A lysine on an exposed loop stood out at this site on the BRCT domain of DNA ligase from Brevibacillus brevis, because both chains of an antibody Fv met around it. Every structure and every effect on binding described here was computed, and none was measured.

Target sequence: GADLPFSGKTIVLTGTLTQMSRQEAEEAIARLGGKVTGSVSKKTDLVIAGEKAGSKLEKAEKLGVAVMDEAGFLQVLESNA

Starting Fv: VH: EVQLVQSGAEVKKPGASVKVSCKASGYTFTDYFMHWVRQAPGQGLEWIGYIDPDDGYTTYRRKFQGRVTMTADTSTSTVYMELSSLRSEDTAVYYCARGVYESNEYAFGYWGQGTLVTVSS VL: DVQVTQSPSSLSASVGDRVTITCRSSQSESFVKGYNFLSWYLHKPGKAPQLLIYEASTLESGVPDRFSGSGSGTDFTLTISSLQPEDFATYYCQQGLLNPLTFGQGTKVEIK

Structure prediction before any mutation:
Amino acid sequence: GADLPFSGKTIVLTGTLTQMSRQEAEEAIARLGGKVTGSVSKKTDLVIAGEKAGSKLEKAEKLGVAVMDEAGFLQVLESNA
Amino acid sequence: EVQLVQSGAEVKKPGASVKVSCKASGYTFTDYFMHWVRQAPGQGLEWIGYIDPDDGYTTYRRKFQGRVTMTADTSTSTVYMELSSLRSEDTAVYYCARGVYESNEYAFGYWGQGTLVTVSS
Amino acid sequence: DVQVTQSPSSLSASVGDRVTITCRSSQSESFVKGYNFLSWYLHKPGKAPQLLIYEASTLESGVPDRFSGSGSGTDFTLTISSLQPEDFATYYCQQGLLNPLTFGQGTKVEIK
């Protein structure tokens, strides 16, 4: 419904996830109401950072954008299964 | 001014590979996905996949999985799409395309000029 | 995969006519209100496709205001209020929510 955990949120994925592919993560985010984008801006709601995350994680930290690691992401998915 | 300039037309034999380039300018190359779309003669538009130039991540349409490889060279702001094991049905115009805004990577506001790849004996 | 189906496949029209093209998406629950990732393109032979409308109803910069988009959920419409000579082309809708990104089969608008 309208209160899905990622409803209306723009999300950036960066780095390597160990429990799923980035394609699987993109699909999960879409099903939970969010949209994955390639760039980080002040309008970005969340960065999900896997291992060896690149320059997008650094940009998120500079801009004060919320960051979630893979464990946090998996917990959101499990809670909304 | 955003520009996407592609390499020139190619003629290939079945079983060969082709590598098409797309050089980007006028924006921060690593901030946007680069998509590839093709159109075979008499057919509609067909999305192939995209690459994230920031970390090299790729997503491909299932029918191309195993035959397509996309790479990016950040030093030249250029994306490459290589399609292997070519068949006659791969004859098409291939386009690179970029999303209209950072928050909408999936509405293609900018397109390369297209590269005709012809596969014939 | 999300499928998008256009209607009609082709139409014949005269300069000045109002033209309507529809697009139906096979997936409605994936389009959150305010996040309609449905785009419309114009395509002429020998040229790259041109984005006309994105997010169902937002007119791309530089596109004439005779083009408009509407719809939500599964049903979307492109309207050309008064057809011009340069508008004879093939039109495609495209969904951008779920991979693989998919285009409609196209609607060819021909001169009557």

Numbering ran sequentially along each chain, without an antibody numbering scheme. Antibody residues are marked heavy or light, and all others belong to the target. Each step altered the template, meaning the best design up to that point.

## Step 1: Heavy 57

The first substitution was Y to N at heavy position 57, in CDR-H2, where the tyrosine lay against R22 and hydrogen-bonded to the backbone of Q23. The variant ranked worse and could not be placed reliably on the target. Asparagine probably lacked the reach and surface to cover this helix.

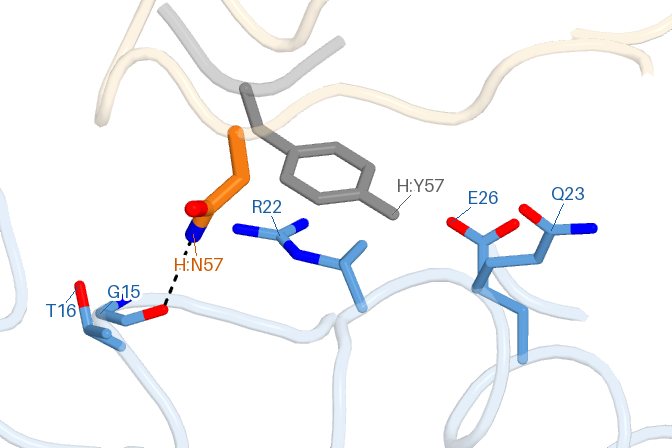
Y to N at heavy position 57 near R22, Q23 and E26, with the old side chain gray, the new one orange and target residues blue. The close-ups each come from a single predicted structure, whose polar contacts are dashed; the discussion ignores those that don't recur across predictions.

## Step 2: Heavy 55 and 106

D to Q at heavy position 55 came with Y to Q at heavy position 106. The aspartate had formed a salt bridge with R22, while the CDR-H3 tyrosine touched K35, the loop lysine, and bonded to the V36 backbone. The pair was predicted to be harmful. No dependable pose emerged, and the loss of either the charge or the ring could have been responsible.

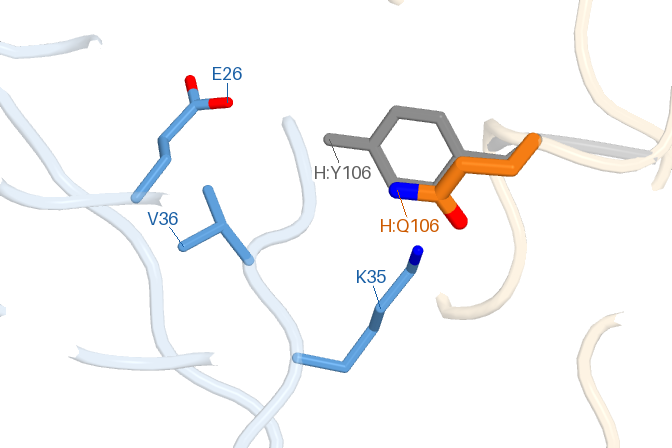
Y to Q at heavy position 106, overlaid on the template's pose beside K35 and V36.

## Step 3: Heavy 105

E to T at heavy position 105 replaced a CDR-H3 glutamate that rested on T37. This ranked worse, with an uncertain binding mode. A short, branched, neutral side chain may have been a poor partner for that target loop.

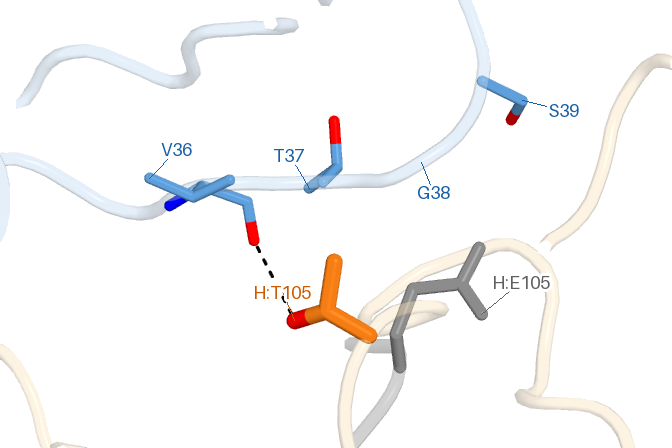
E to T at heavy position 105, with T37, G38 and S39.

## Step 4: Heavy 31

In CDR-H1, D to K at heavy position 31 reversed the charge of a residue that had a salt bridge to K59 and a backbone-to-backbone hydrogen bond with S39. The reversal was predicted to be harmful. Its contacts were unresolved, but repulsion from K59 was a plausible cause.

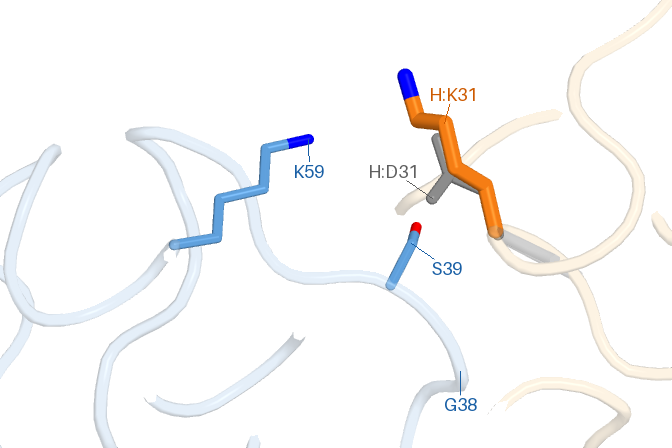
D to K at heavy position 31, with S39 and K59.

## Step 5: Heavy 33 and light 35

F to D at heavy position 33 was combined with Y to F at light position 35. Heavy F33 had covered T37 and G38, whereas light Y35 had no consistent target contact. The combination ranked worse and gave no trustworthy pose. Putting a charge where a ring had packed seemed the likelier cost, though neither substitution was tested alone.

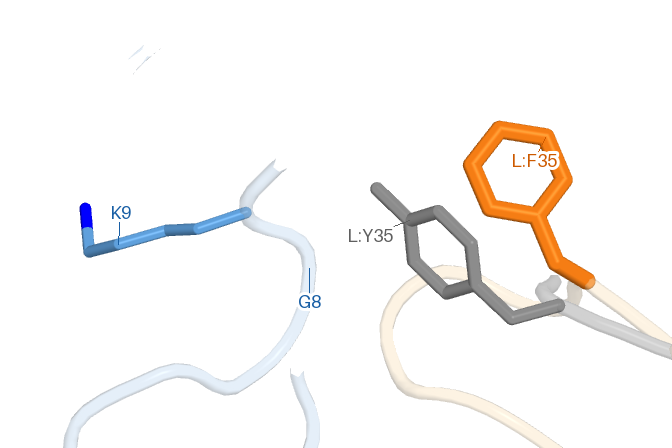
Y to F at light position 35, superimposed on the template's pose near G8 and K9.

## Step 6: Heavy 57 and 103

Y to D at heavy position 57 removed the ring beside R22 and Q23, and S to Q at heavy position 103 enlarged a residue that grazed T37. Together they ranked worse. The complex was poorly defined, but the result fitted the cost of losing this tyrosine in step 1.

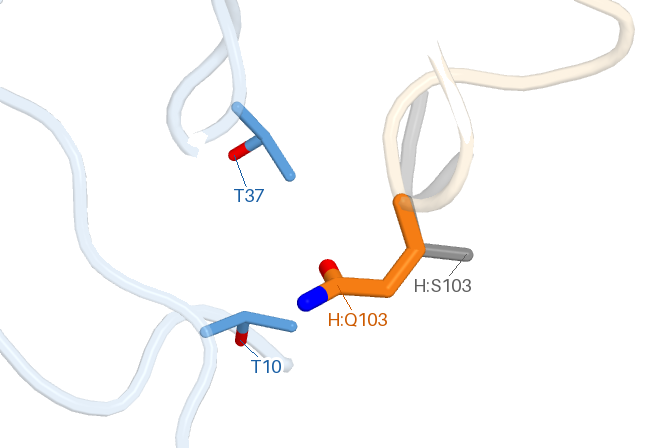
S to Q at heavy position 103, laid over the template's pose with T10 and T37.

## Step 7: Heavy 54 and light 35

D to E at heavy position 54 accompanied Y to K at light position 35. The aspartate had bonded to S55 and leaned on K56, while the tyrosine had no regular partner. This variant was predicted to be harmful, and without a reliable pose neither substitution could be blamed. The starting Fv remained the template.

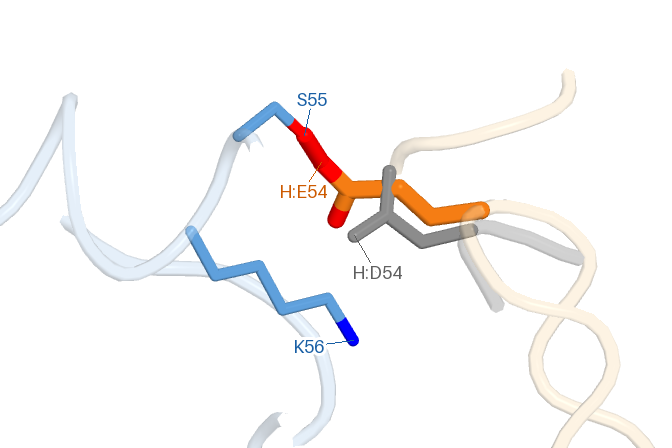
D to E at heavy position 54, with S55 and K56.

## Step 8: Light 32

V to G at light position 32 removed a CDR-L1 side chain that made no lasting contact with the target. The design ranked far better and became the template.

The glycine only brushed G8, but the pose shifted. Light K33 gained a salt bridge with D45, heavy Y50 settled against E26, and heavy T59 hydrogen-bonded to E26. Glycine's small size and backbone freedom probably let the Fv seat itself differently, so that a light-chain change was felt even in the heavy chain.

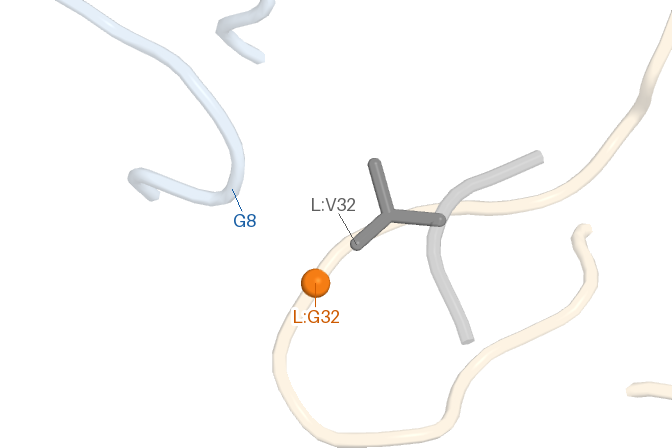
V to G at light position 32 near G8, with the old binder laid onto the new pose.

## Step 9: Heavy 33 and light 31

F to I at heavy position 33 and F to V at light position 31 exchanged rings for branched aliphatic groups. The heavy ring had sat on T37 and G38, and the light ring on G8, K9, G34 and K35. The result ranked far worse, with no credible placement. Glycines leave their backbone exposed, and flat rings may have covered those surfaces better, although the two effects were not separated.

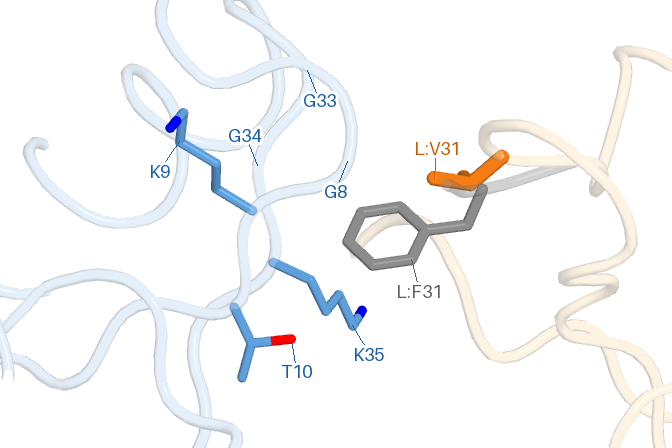
F to V at light position 31, overlaid on the template's pose with G8, K9, G34 and K35.

## Step 10: Heavy 101 and 105

Within CDR-H3, Y to G at heavy position 101 was paired with E to D at heavy position 105. The tyrosine had no stable contact, and the glutamate now bonded to the G38 backbone. The pair was predicted to be very helpful, and both were carried forward.

Heavy G101 just reached S39. Heavy D105 nestled against T37, G38 and S39, hydrogen-bonding to the backbones of the latter two and to the S39 side chain. Heavy Y32 and heavy S103 also gained contacts with S39, and heavy D54 bonded to T14. Heavy Y50 lost its packing on E26, and heavy T59 let go of Q23 and E26. The shorter acid and a more flexible loop may together have allowed a closer approach.

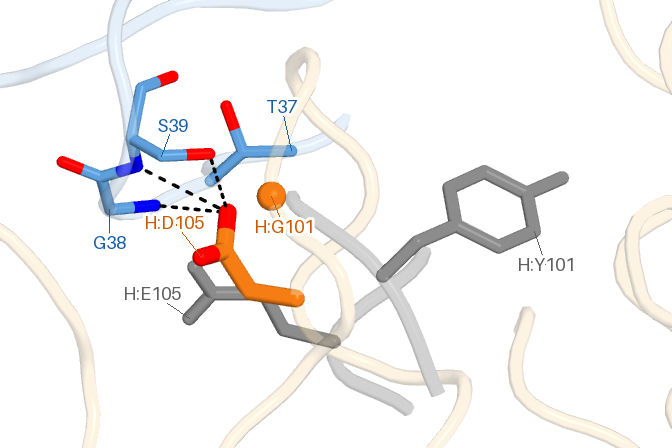
E to D at heavy position 105 and Y to G at heavy position 101, with T37, G38 and S39.

## Step 11: Heavy 57 and light 31

Y to S at heavy position 57 came with F to L at light position 31. The tyrosine had spanned R22, Q23 and E26, with a hydrogen bond to E26, and the phenylalanine had covered G8, K9, G34 and K35. This ranked far worse. In a shifted pose, the serine kept only R22, the leucine kept only G8, and heavy S103 lost a bond to the T44 backbone. Reduced packing was the likely cause.

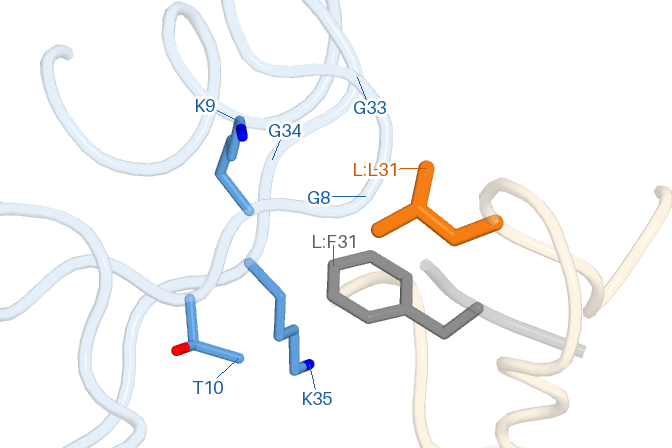
F to L at light position 31, with G8, K9, G34 and K35.

## Step 12: Light 96

G to H at light position 96 added a side chain to a CDR-L3 residue whose backbone bonded to K35. The ranking hardly moved, and the template was kept. Histidine made only glancing contact with K35, suggesting that the position had room and that this bond was dispensable.

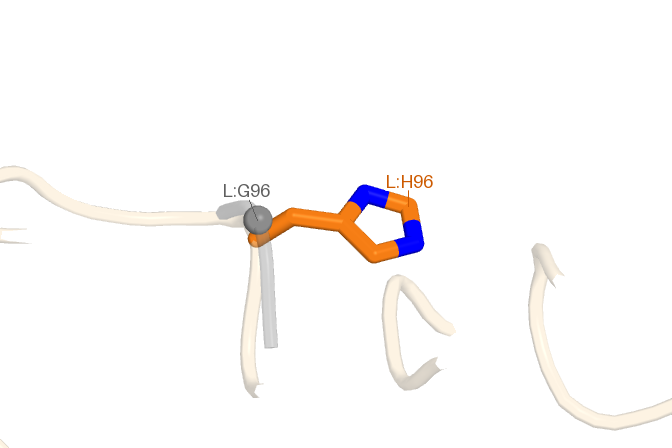
G to H at light position 96, with no target residue close enough to be drawn.

## Step 13: Light 31

F to L at light position 31 was next made alone, again replacing the ring over G8, K9, G34 and K35. It was predicted to be harmless, ranking about level with the template, and was not retained. Leucine held G8 and K35, while light K33 gained contact with G8. The loss in step 11 therefore pointed to the serine at heavy position 57, alone or in combination with the leucine.

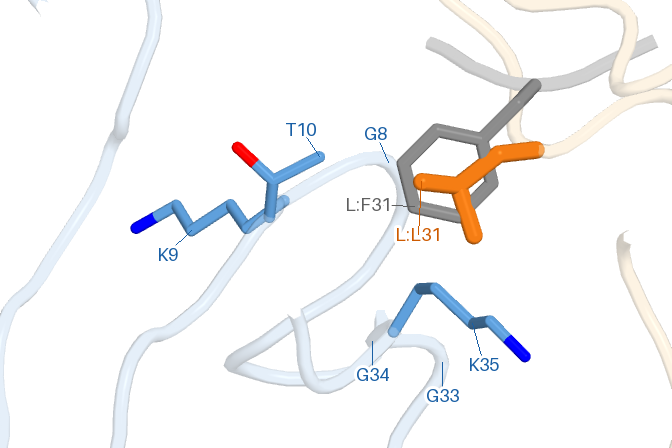
F to L at light position 31, shown among G8, K9, T10, G34 and K35.

## Step 14: Heavy 54 and 105

D to T at heavy position 54 and D to F at heavy position 105 removed two acids. The first had bonded to T14 and touched K56, and the second had gripped the loop from T37 to S39. The variant ranked far worse and had no well-defined pose. A phenyl ring cannot replace a carboxylate's hydrogen bonds, though losing the charge near K56 may also have mattered.

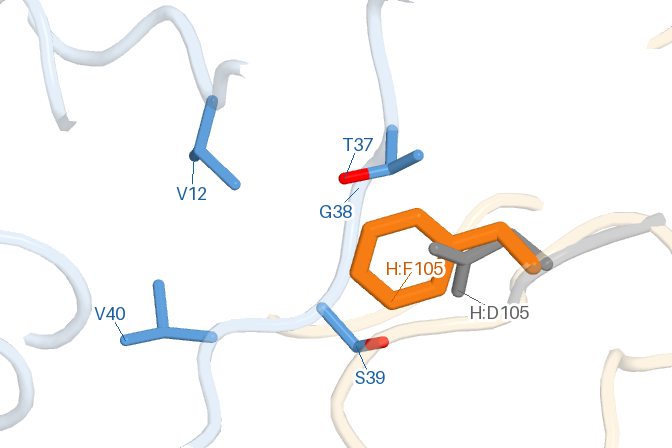
D to F at heavy position 105, superimposed on the template's pose with T37, G38 and S39.

## Step 15: Heavy 31 and 105

D to E at heavy position 31, which by now bonded to S55, was joined by D to Y at heavy position 105, the partner of T37, G38 and S39. These were predicted to be very harmful, and the new contacts could not be established. As in step 14, a bulky ring may have disrupted a close polar fit, but the other substitution could have contributed.

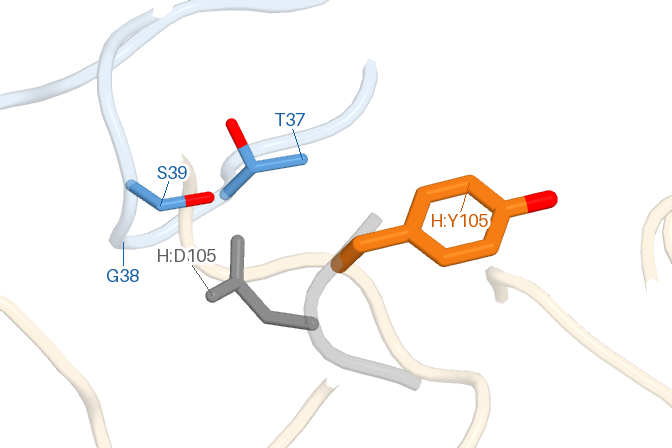
D to Y at heavy position 105, laid over the template's pose with T37, G38 and S39.

## Step 16: Heavy 54 and light 96

D to E at heavy position 54 returned, this time with G to L at light position 96. The aspartate had contacted T14 and K56, and the glycine backbone had bonded to K35. The design ranked better, and both substitutions were kept.

Heavy E54 retained the T14 bond and added packing there, a bond to the G15 backbone and a salt bridge with K56. Light L96 preserved the backbone bond to K35. Heavy N104 engaged T37 and T44, and light F31 reached T10, while heavy Y50 lost its bond to E26 and heavy S103 those to S39 and S41. Glutamate's extra reach may have helped, but it was not isolated, and it had appeared in a worse variant in step 7, with another template and partner.

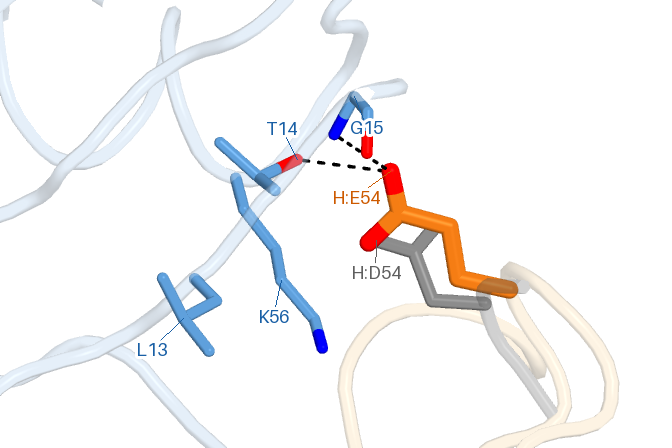
D to E at heavy position 54, with T14, G15 and K56.

## The overall best and its interface

The design from step 16 was the best overall and ranked far better than the start. It carried heavy E54, G101 and D105, together with light G32 and L96.

Final Fv: VH: EVQLVQSGAEVKKPGASVKVSCKASGYTFTDYFMHWVRQAPGQGLEWIGYIDPEDGYTTYRRKFQGRVTMTADTSTSTVYMELSSLRSEDTAVYYCARGVGESNDYAFGYWGQGTLVTVSS VL: DVQVTQSPSSLSASVGDRVTITCRSSQSESFGKGYNFLSWYLHKPGKAPQLLIYEASTLESGVPDRFSGSGSGTDFTLTISSLQPEDFATYYCQQLLLNPLTFGQGTKVEIK

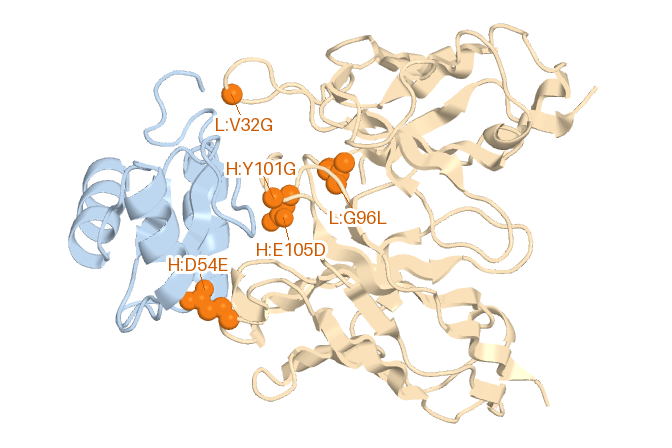
The whole final complex, with the target pale blue, the binder pale orange and side chains that differ from the start as orange spheres.

The predictions favored acids at heavy positions 52, 54 and 55, facing R22 and K56, and a short acid at heavy 105 to bond with the backbone of G38 and S39. They favored aromatic rings at heavy 57, over the helix bearing R22, Q23 and E26, and less certainly at heavy 33, over T37 and G38. Around K35, the best model combined packing from light 31, 37 and 97 with backbone bonds from light 96 and 97, and leucine was tolerated at light 31 in an earlier template. Glycine was preferred at light 32 and, alongside heavy D105, at heavy 101.

The clearest things to avoid were small polar residues at heavy 57 and, at least in the starting Fv, lysine at heavy 31 or threonine at heavy 105. Paired substitutions also argued against large rings at heavy 105 and against giving up the ring at heavy 33.